Researcher: An exposed leucine on a strand marks this site on the bacterial UPF0102 protein DRH26_12760, the target of a 70-residue minibinder.

The target sequence is: MTNRNQKIGQTGEKAAAQFLCRNGYTLLEQNYRAPFAEIDIIAKEGNCICFIEVKTRTSLKRGLPRESVHHVKQQKIISGASFYLKEKKIFNHQVRFDVIDIIFTSETPEITLIRNAFGTV

The starting binder, our first parent, is: MTIKEFAKKSLELLKNNKDSSEIVPDIAVAGGEIIFETGDEEFEKIYKSLMKEMLPGRKDKYKEILEKLQ

This is the structural model for those sequences.
Amino acid sequence: MTNRNQKIGQTGEKAAAQFLCRNGYTLLEQNYRAPFAEIDIIAKEGNCICFIEVKTRTSLKRGLPRESVHHVKQQKIISGASFYLKEKKIFNHQVRFDVIDIIFTSETPEITLIRNAFGTV
Amino acid sequence: MTIKEFAKKSLELLKNNKDSSEIVPDIAVAGGEIIFETGDEEFEKIYKSLMKEMLPGRKDKYKEILEKLQ
Repeated sequence: MTNRNQKIGQTGEKAAAQFLCRNGYTLLEQNYRAPFAEIDIIAKEGNCICFIEVKTRTSLKRGLPRESVHHVKQQKIISGASFYLKEKKIFNHQVRFDVIDIIFTSETPEITLIRNAFGTV
Repeated sequence: MTIKEFAKKSLELLKNNKDSSEIVPDIAVAGGEIIFETGDEEFEKIYKSLMKEMLPGRKDKYKEILEKLQ
């Protein structure tokens, strides 16, 4: 059970990367480490640099606290994105914070991309 | 990294890995950085074609695409 949960998380991040690639995203980073945050995937869609949190679950139940990313984690990801942009000297791109939700309830995972999940007014 | 270096690295990853789907993230990031740095539209088309073909049991197709980049 514990080993299965670790494998599901690792499989989820690979599934997210493959999903983004097949949907025309250009991957820039996986598991990017900033001083106080880790960003699961950084990718480009058009002129937009997308900072993407991958969430995996094995439950079909609605209303579980599998909703959007918690405020504290949102702030950490935003800070890490700022660090990435400064480190790479990226000044002329739109920025977006997305969530990929992956549900492993059958042989085929259900993948949902939620654009602009946080970080907007 | 150059496009030729990308092709060489990607071919080595395919050679050293039993399941080609396990290397998709590595190849995807390497190619994505080239596209971002250069803006090469022709390479971007080839990259997206390569990503479409990264399925289990498709090593010959991946190899064919990568060899065109030499």

Modeller: The structures and binding effects here may be plausible, but all are computed and none is measured.

Researcher: What does E22K/A28G do in the binder's second helix?

Modeller: The modelled interface holds about level. K22 gives up the salt bridge to target K14, and G28 loses most of alanine's contact with target L27. The contacts don't explain why this costs so little. The parent stays.

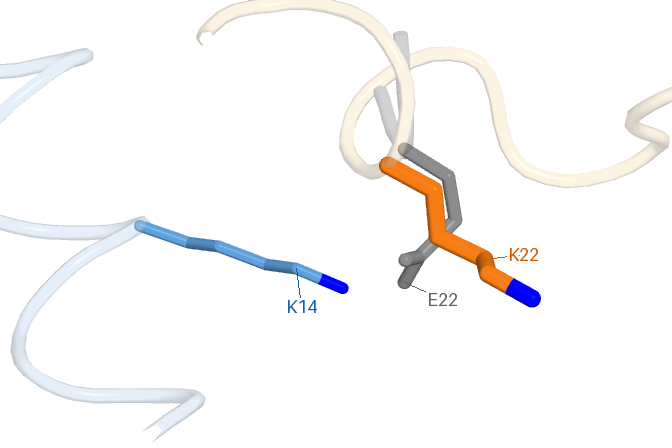
E22K beside target K14, with the old side chain gray, the new one orange and target residues blue. Here and below, any dashes link polar atoms that lie close in one sampled model; a bond that most other predictions lack is treated as absent in the text.

Researcher: And F36S/K52S?

Modeller: The modelled interface deteriorates sharply, with no reliable placement for the binder. In the parent, F36 on helix 2 rests against target L28, K44, I90 and H93, while K52 on helix 3 only grazes target R22. Losing the ring with nothing to compensate is the likelier cause.

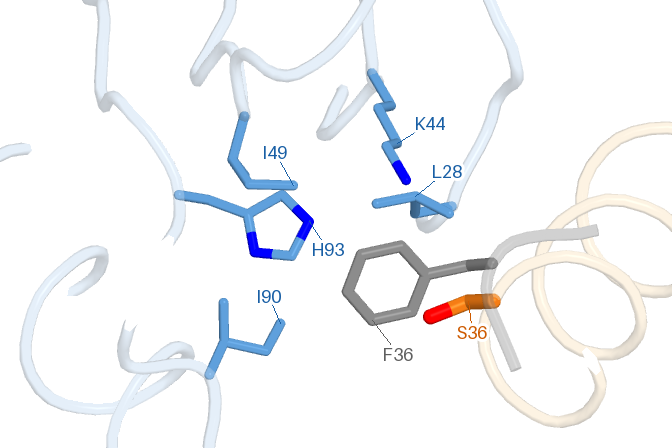
F36S among target L28, K44, I49, I90 and H93.

Researcher: What about A28I/L55W?

Modeller: This design deteriorates greatly and has no dependable pose. Binder A28 lies against target L27, and L55 on helix 3 skims target R22. Either larger side chain might crowd the interface.

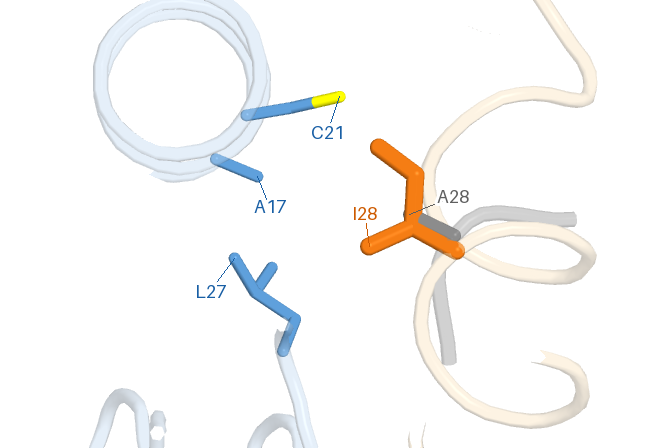
A28I near target A17, C21 and L27.

Researcher: How does P25H fare?

Modeller: The modelled interface deteriorates. The proline, in helix 2, sits against target Q30. Histidine's placement is uncertain, but it may fit less well than the compact, nonpolar ring.

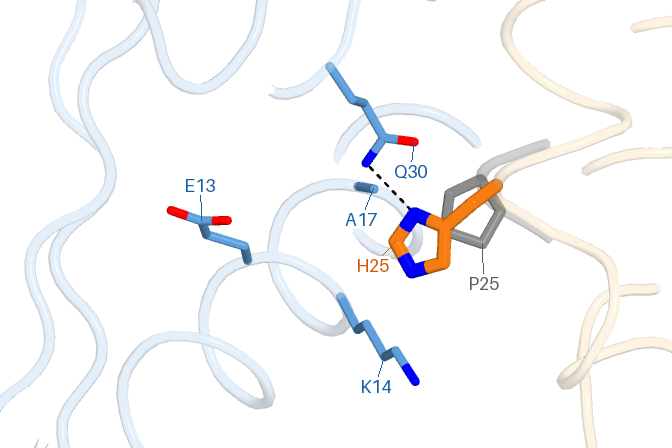
P25H with target E13, K14, A17 and Q30.

Researcher: What happens with E33P?

Modeller: The modelled interface improves, and this becomes the parent. E33 on helix 2 puts a negative charge near target E29. Proline removes it and nestles against target L28, while binder P25 gains contact with target Q18. Less repulsion and more nonpolar contact probably both help.

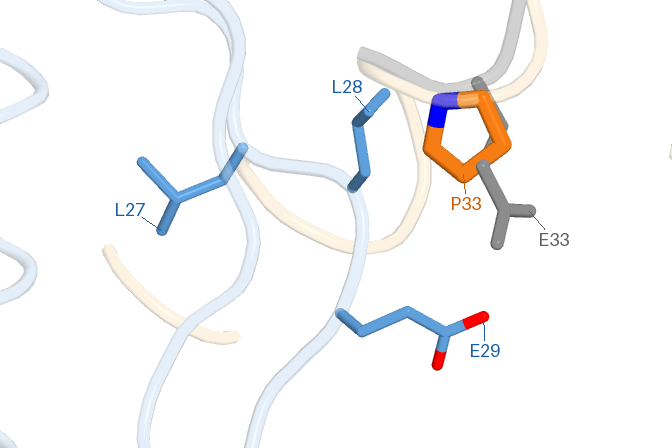
E33P beside target L27, L28 and E29.

Researcher: And P25Q on that parent?

Modeller: It makes the modelled interface deteriorate. Here P25 meets target K14, A17 and Q18. Glutamine keeps K14 and A17 but trades Q18 for a hydrogen bond to target Q30, and binder E22 loses its salt bridge to K14. The new bond apparently doesn't repay those losses.

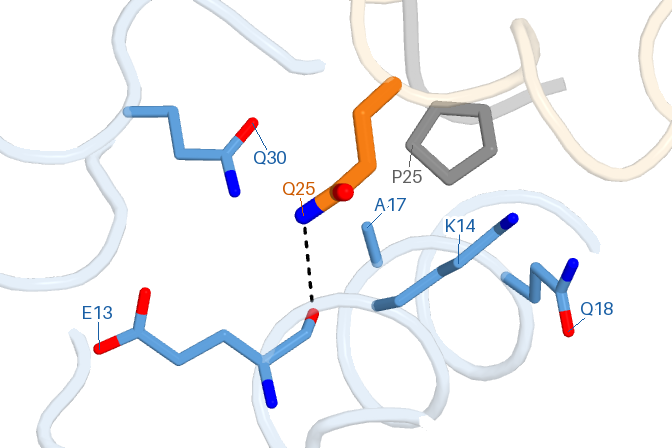
P25Q near target K14, A17, Q18 and Q30.

Researcher: What comes of A28E/Y47R?

Modeller: A large deterioration, with no trustworthy pose. Binder Y47, on helix 3, leans on target T26 and hydrogen-bonds to the backbone of target L27, the leucine that binder A28 touches. Both replacements bring charge to a snug patch, so either could be responsible.

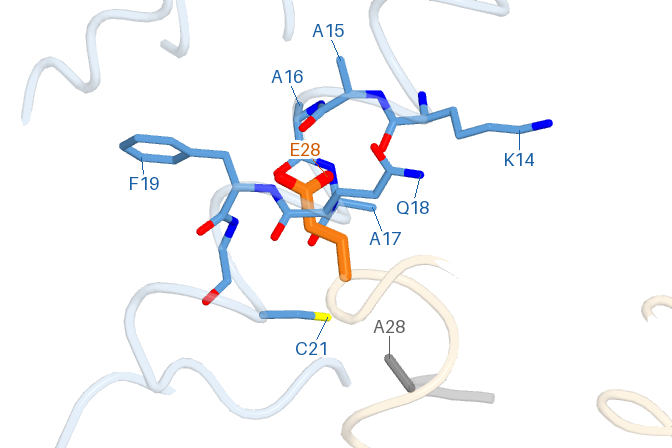
A28E laid onto the parent's pose, with target residues K14 through C21.

Researcher: And G32I/F36L, both in helix 2?

Modeller: The modelled interface deteriorates severely, and the docking becomes uncertain. Binder G32 lightly brushes target T26, L27 and L28, where isoleucine may lack room. Leucine might also cover less of the patch under binder F36, but the effects aren't separated.

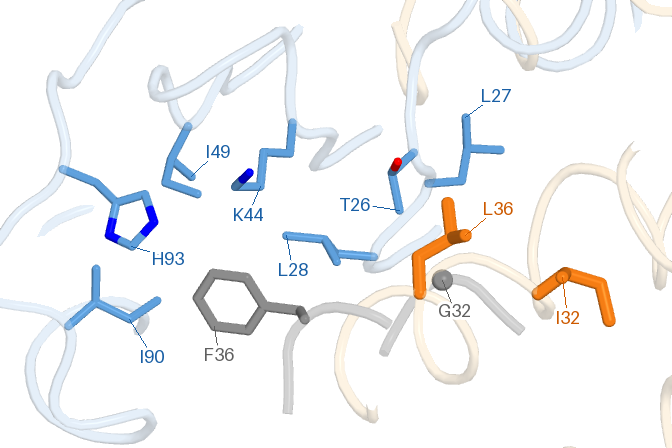
F36L and G32I laid onto the parent's pose, near target T26, L27, L28 and I90.

Researcher: What does E22N/M51F give?

Modeller: The design deteriorates heavily, leaving no clear binding arrangement. Asparagine lacks the charge that pairs binder E22 with target K14. On helix 3, a rigid ring may suit target C21 less well than flexible M51 does. Neither can be blamed alone.

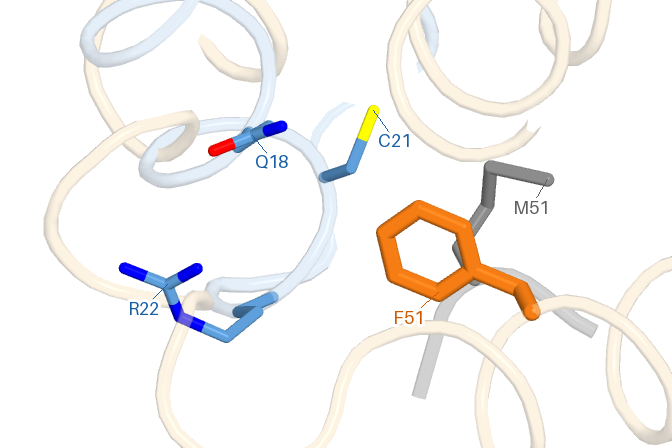
M51F overlaid on the parent's pose, with target Q18, C21 and R22.

Researcher: How about E22D/F36W?

Modeller: The modelled interface deteriorates. D22 keeps the salt bridge to target K14, but where F36 reaches target L28, K44, I49, I90 and H93, tryptophan retains only I90, suggesting a poor fit. Elsewhere, binder V29 gains target L27 and binder P25 loses target Q18.

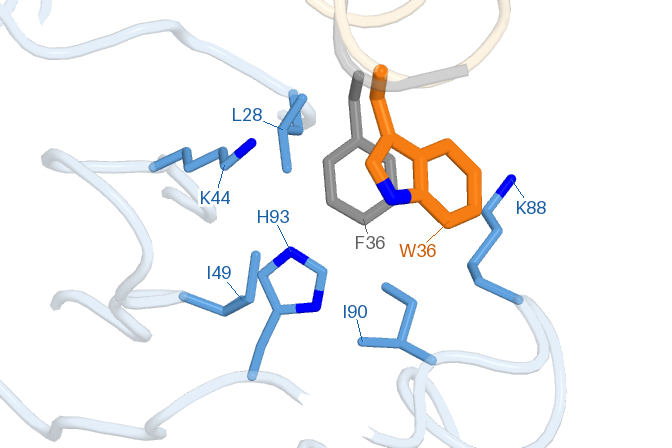
F36W among target L28, K44, I49, I90 and H93.

Researcher: And V29F/F36S?

Modeller: The modelled interface improves, and both replacements carry forward. V29 on helix 2 touches target L28 and E29, whereas phenylalanine spreads across target A17, L27, E29, Q30 and I41. S36 hardly reaches target L28, so the new ring plausibly more than makes up for the one removed.

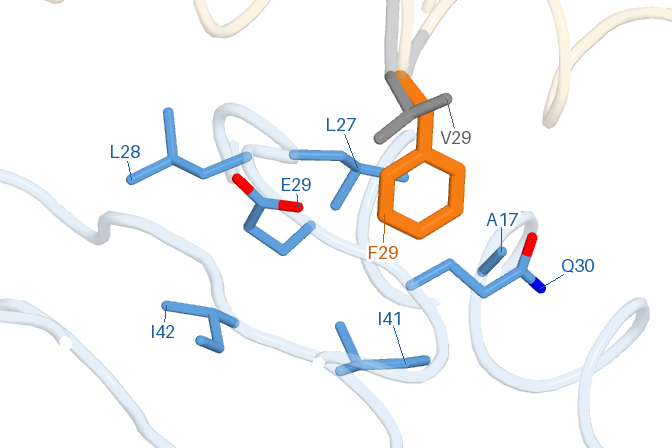
V29F with target A17, L27, L28, E29, Q30 and I41.

Researcher: What does Y47T do?

Modeller: The modelled interface deteriorates steeply from this replacement alone, and no convincing pose remains. Threonine is probably too short to reproduce tyrosine's contact with target T26 and its hydrogen bond to the target's L27 backbone.

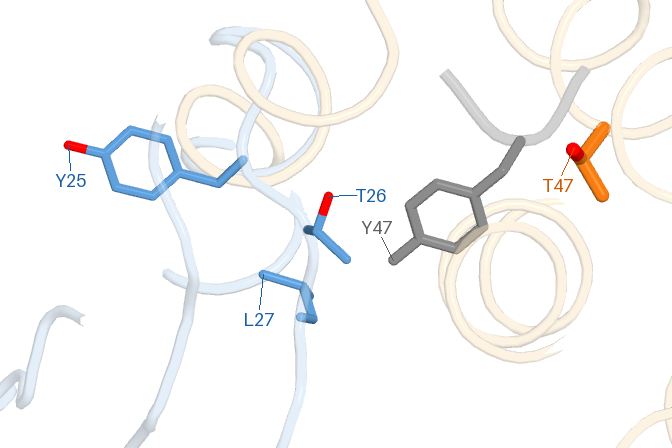
Y47T laid onto the parent's pose, beside target Y25, T26 and L27.

Researcher: What about F29V/E44D?

Modeller: There is a large deterioration, with the binder's position unresolved. E44 on helix 3 only grazes target T26, whereas F29 makes broad contact. Returning to valine likely leaves too little nonpolar contact now that binder position 36 is serine, though E44D may contribute.

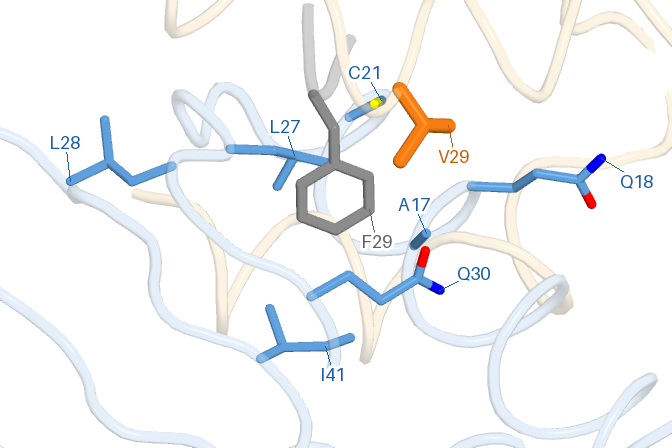
F29V overlaid on the parent's pose, near target A17, L27, Q30 and I41.

Researcher: And G32D/Y47T?

Modeller: Again the modelled interface deteriorates greatly, without a credible pose. Aspartate adds bulk and charge where glycine approaches the target strand. But losing the tyrosine is already very costly alone, so this says little about G32D.

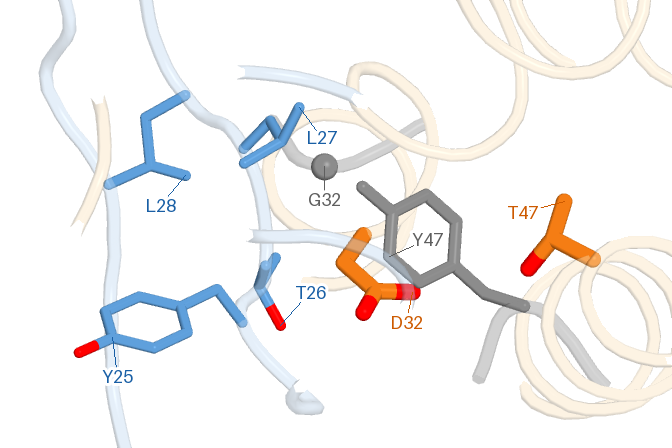
Y47T and G32D laid onto the parent's pose, with target Y25, T26, L27 and L28.

Researcher: How does E22W/I35L turn out?

Modeller: The modelled interface deteriorates sharply. Tryptophan lies against target K14, which E22 only brushes in this parent. However, L35 on helix 2 loses most of isoleucine's contact with target T26, and binder K48 loses its hydrogen bond to the target's G24 backbone. Those losses may outweigh the gain, whichever replacement causes them.

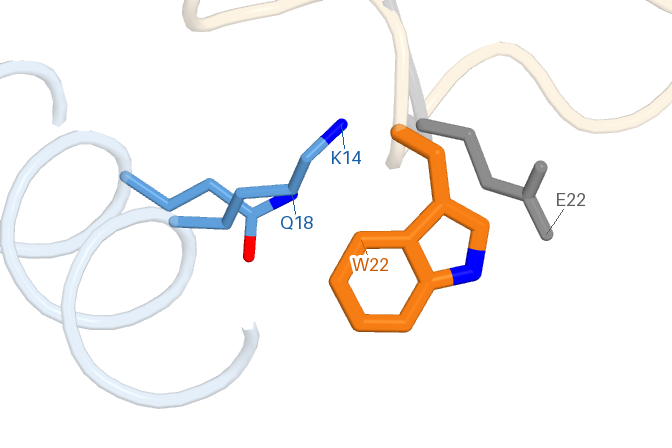
E22W beside target K14 and Q18.

Researcher: What happens with S36L/P56D?

Modeller: The modelled interface improves greatly, and both replacements are kept. Leucine settles against target L28 and I90, restoring nonpolar contact that serine lacks. On helix 3, P56 has no steady partner, while aspartate forms a salt bridge with target R22. Binder E44 also gains a hydrogen bond to target T26 and a salt bridge with target K44, and binder L55 meets target Q18. The credit can't be divided between the replacements.

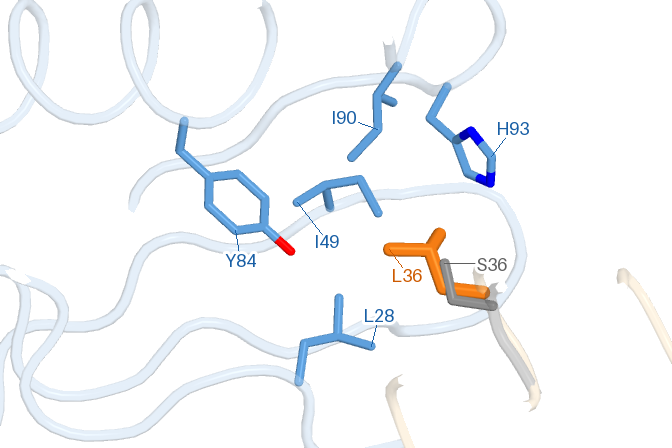
S36L among target L28, I49, Y84, I90 and H93.

Researcher: Which design is best overall?

Modeller: The one carrying V29F/E33P/F36L/P56D relative to the start. Its interface is confidently predicted and greatly improved.

Its sequence is: MTIKEFAKKSLELLKNNKDSSEIVPDIAFAGGPIILETGDEEFEKIYKSLMKEMLDGRKDKYKEILEKLQ

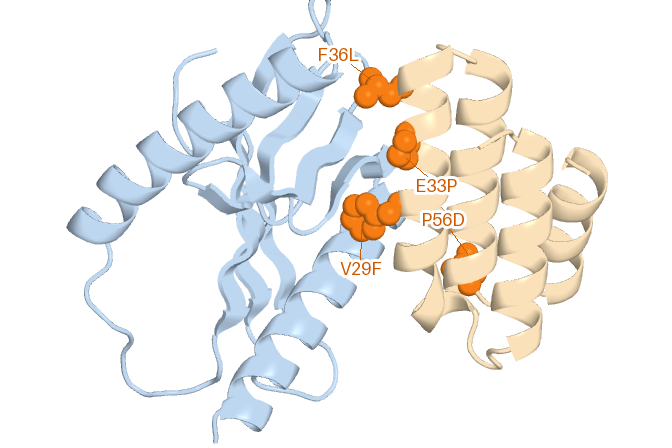
The whole final complex, with the target pale blue, the binder pale orange and side chains that differ from the start as orange spheres.

Researcher: So what does this target want from a binder?

Modeller: The predictions favor nonpolar cover around target L27 and L28. On the binder, that means phenylalanine at 29, leucine alongside it at 36 reaching toward target I90, and proline at 25 and 33. Tyrosine at 47 supplies both a ring against target T26 and a hydrogen bond to the strand's backbone. Around this core, acidic residues at binder positions 22, 44 and 56 pair with target K14, K44 and R22 respectively, although the first pairing appears dispensable.

They disfavor shortening binder Y47 to threonine, putting histidine or glutamine at 25, placing a negative charge near target E29, and leaving both 29 and 36 small. More tentatively, since the evidence comes from paired replacements, they favor keeping binder positions 28 and 32 small, retaining I35 and M51, and avoiding tryptophan at 36.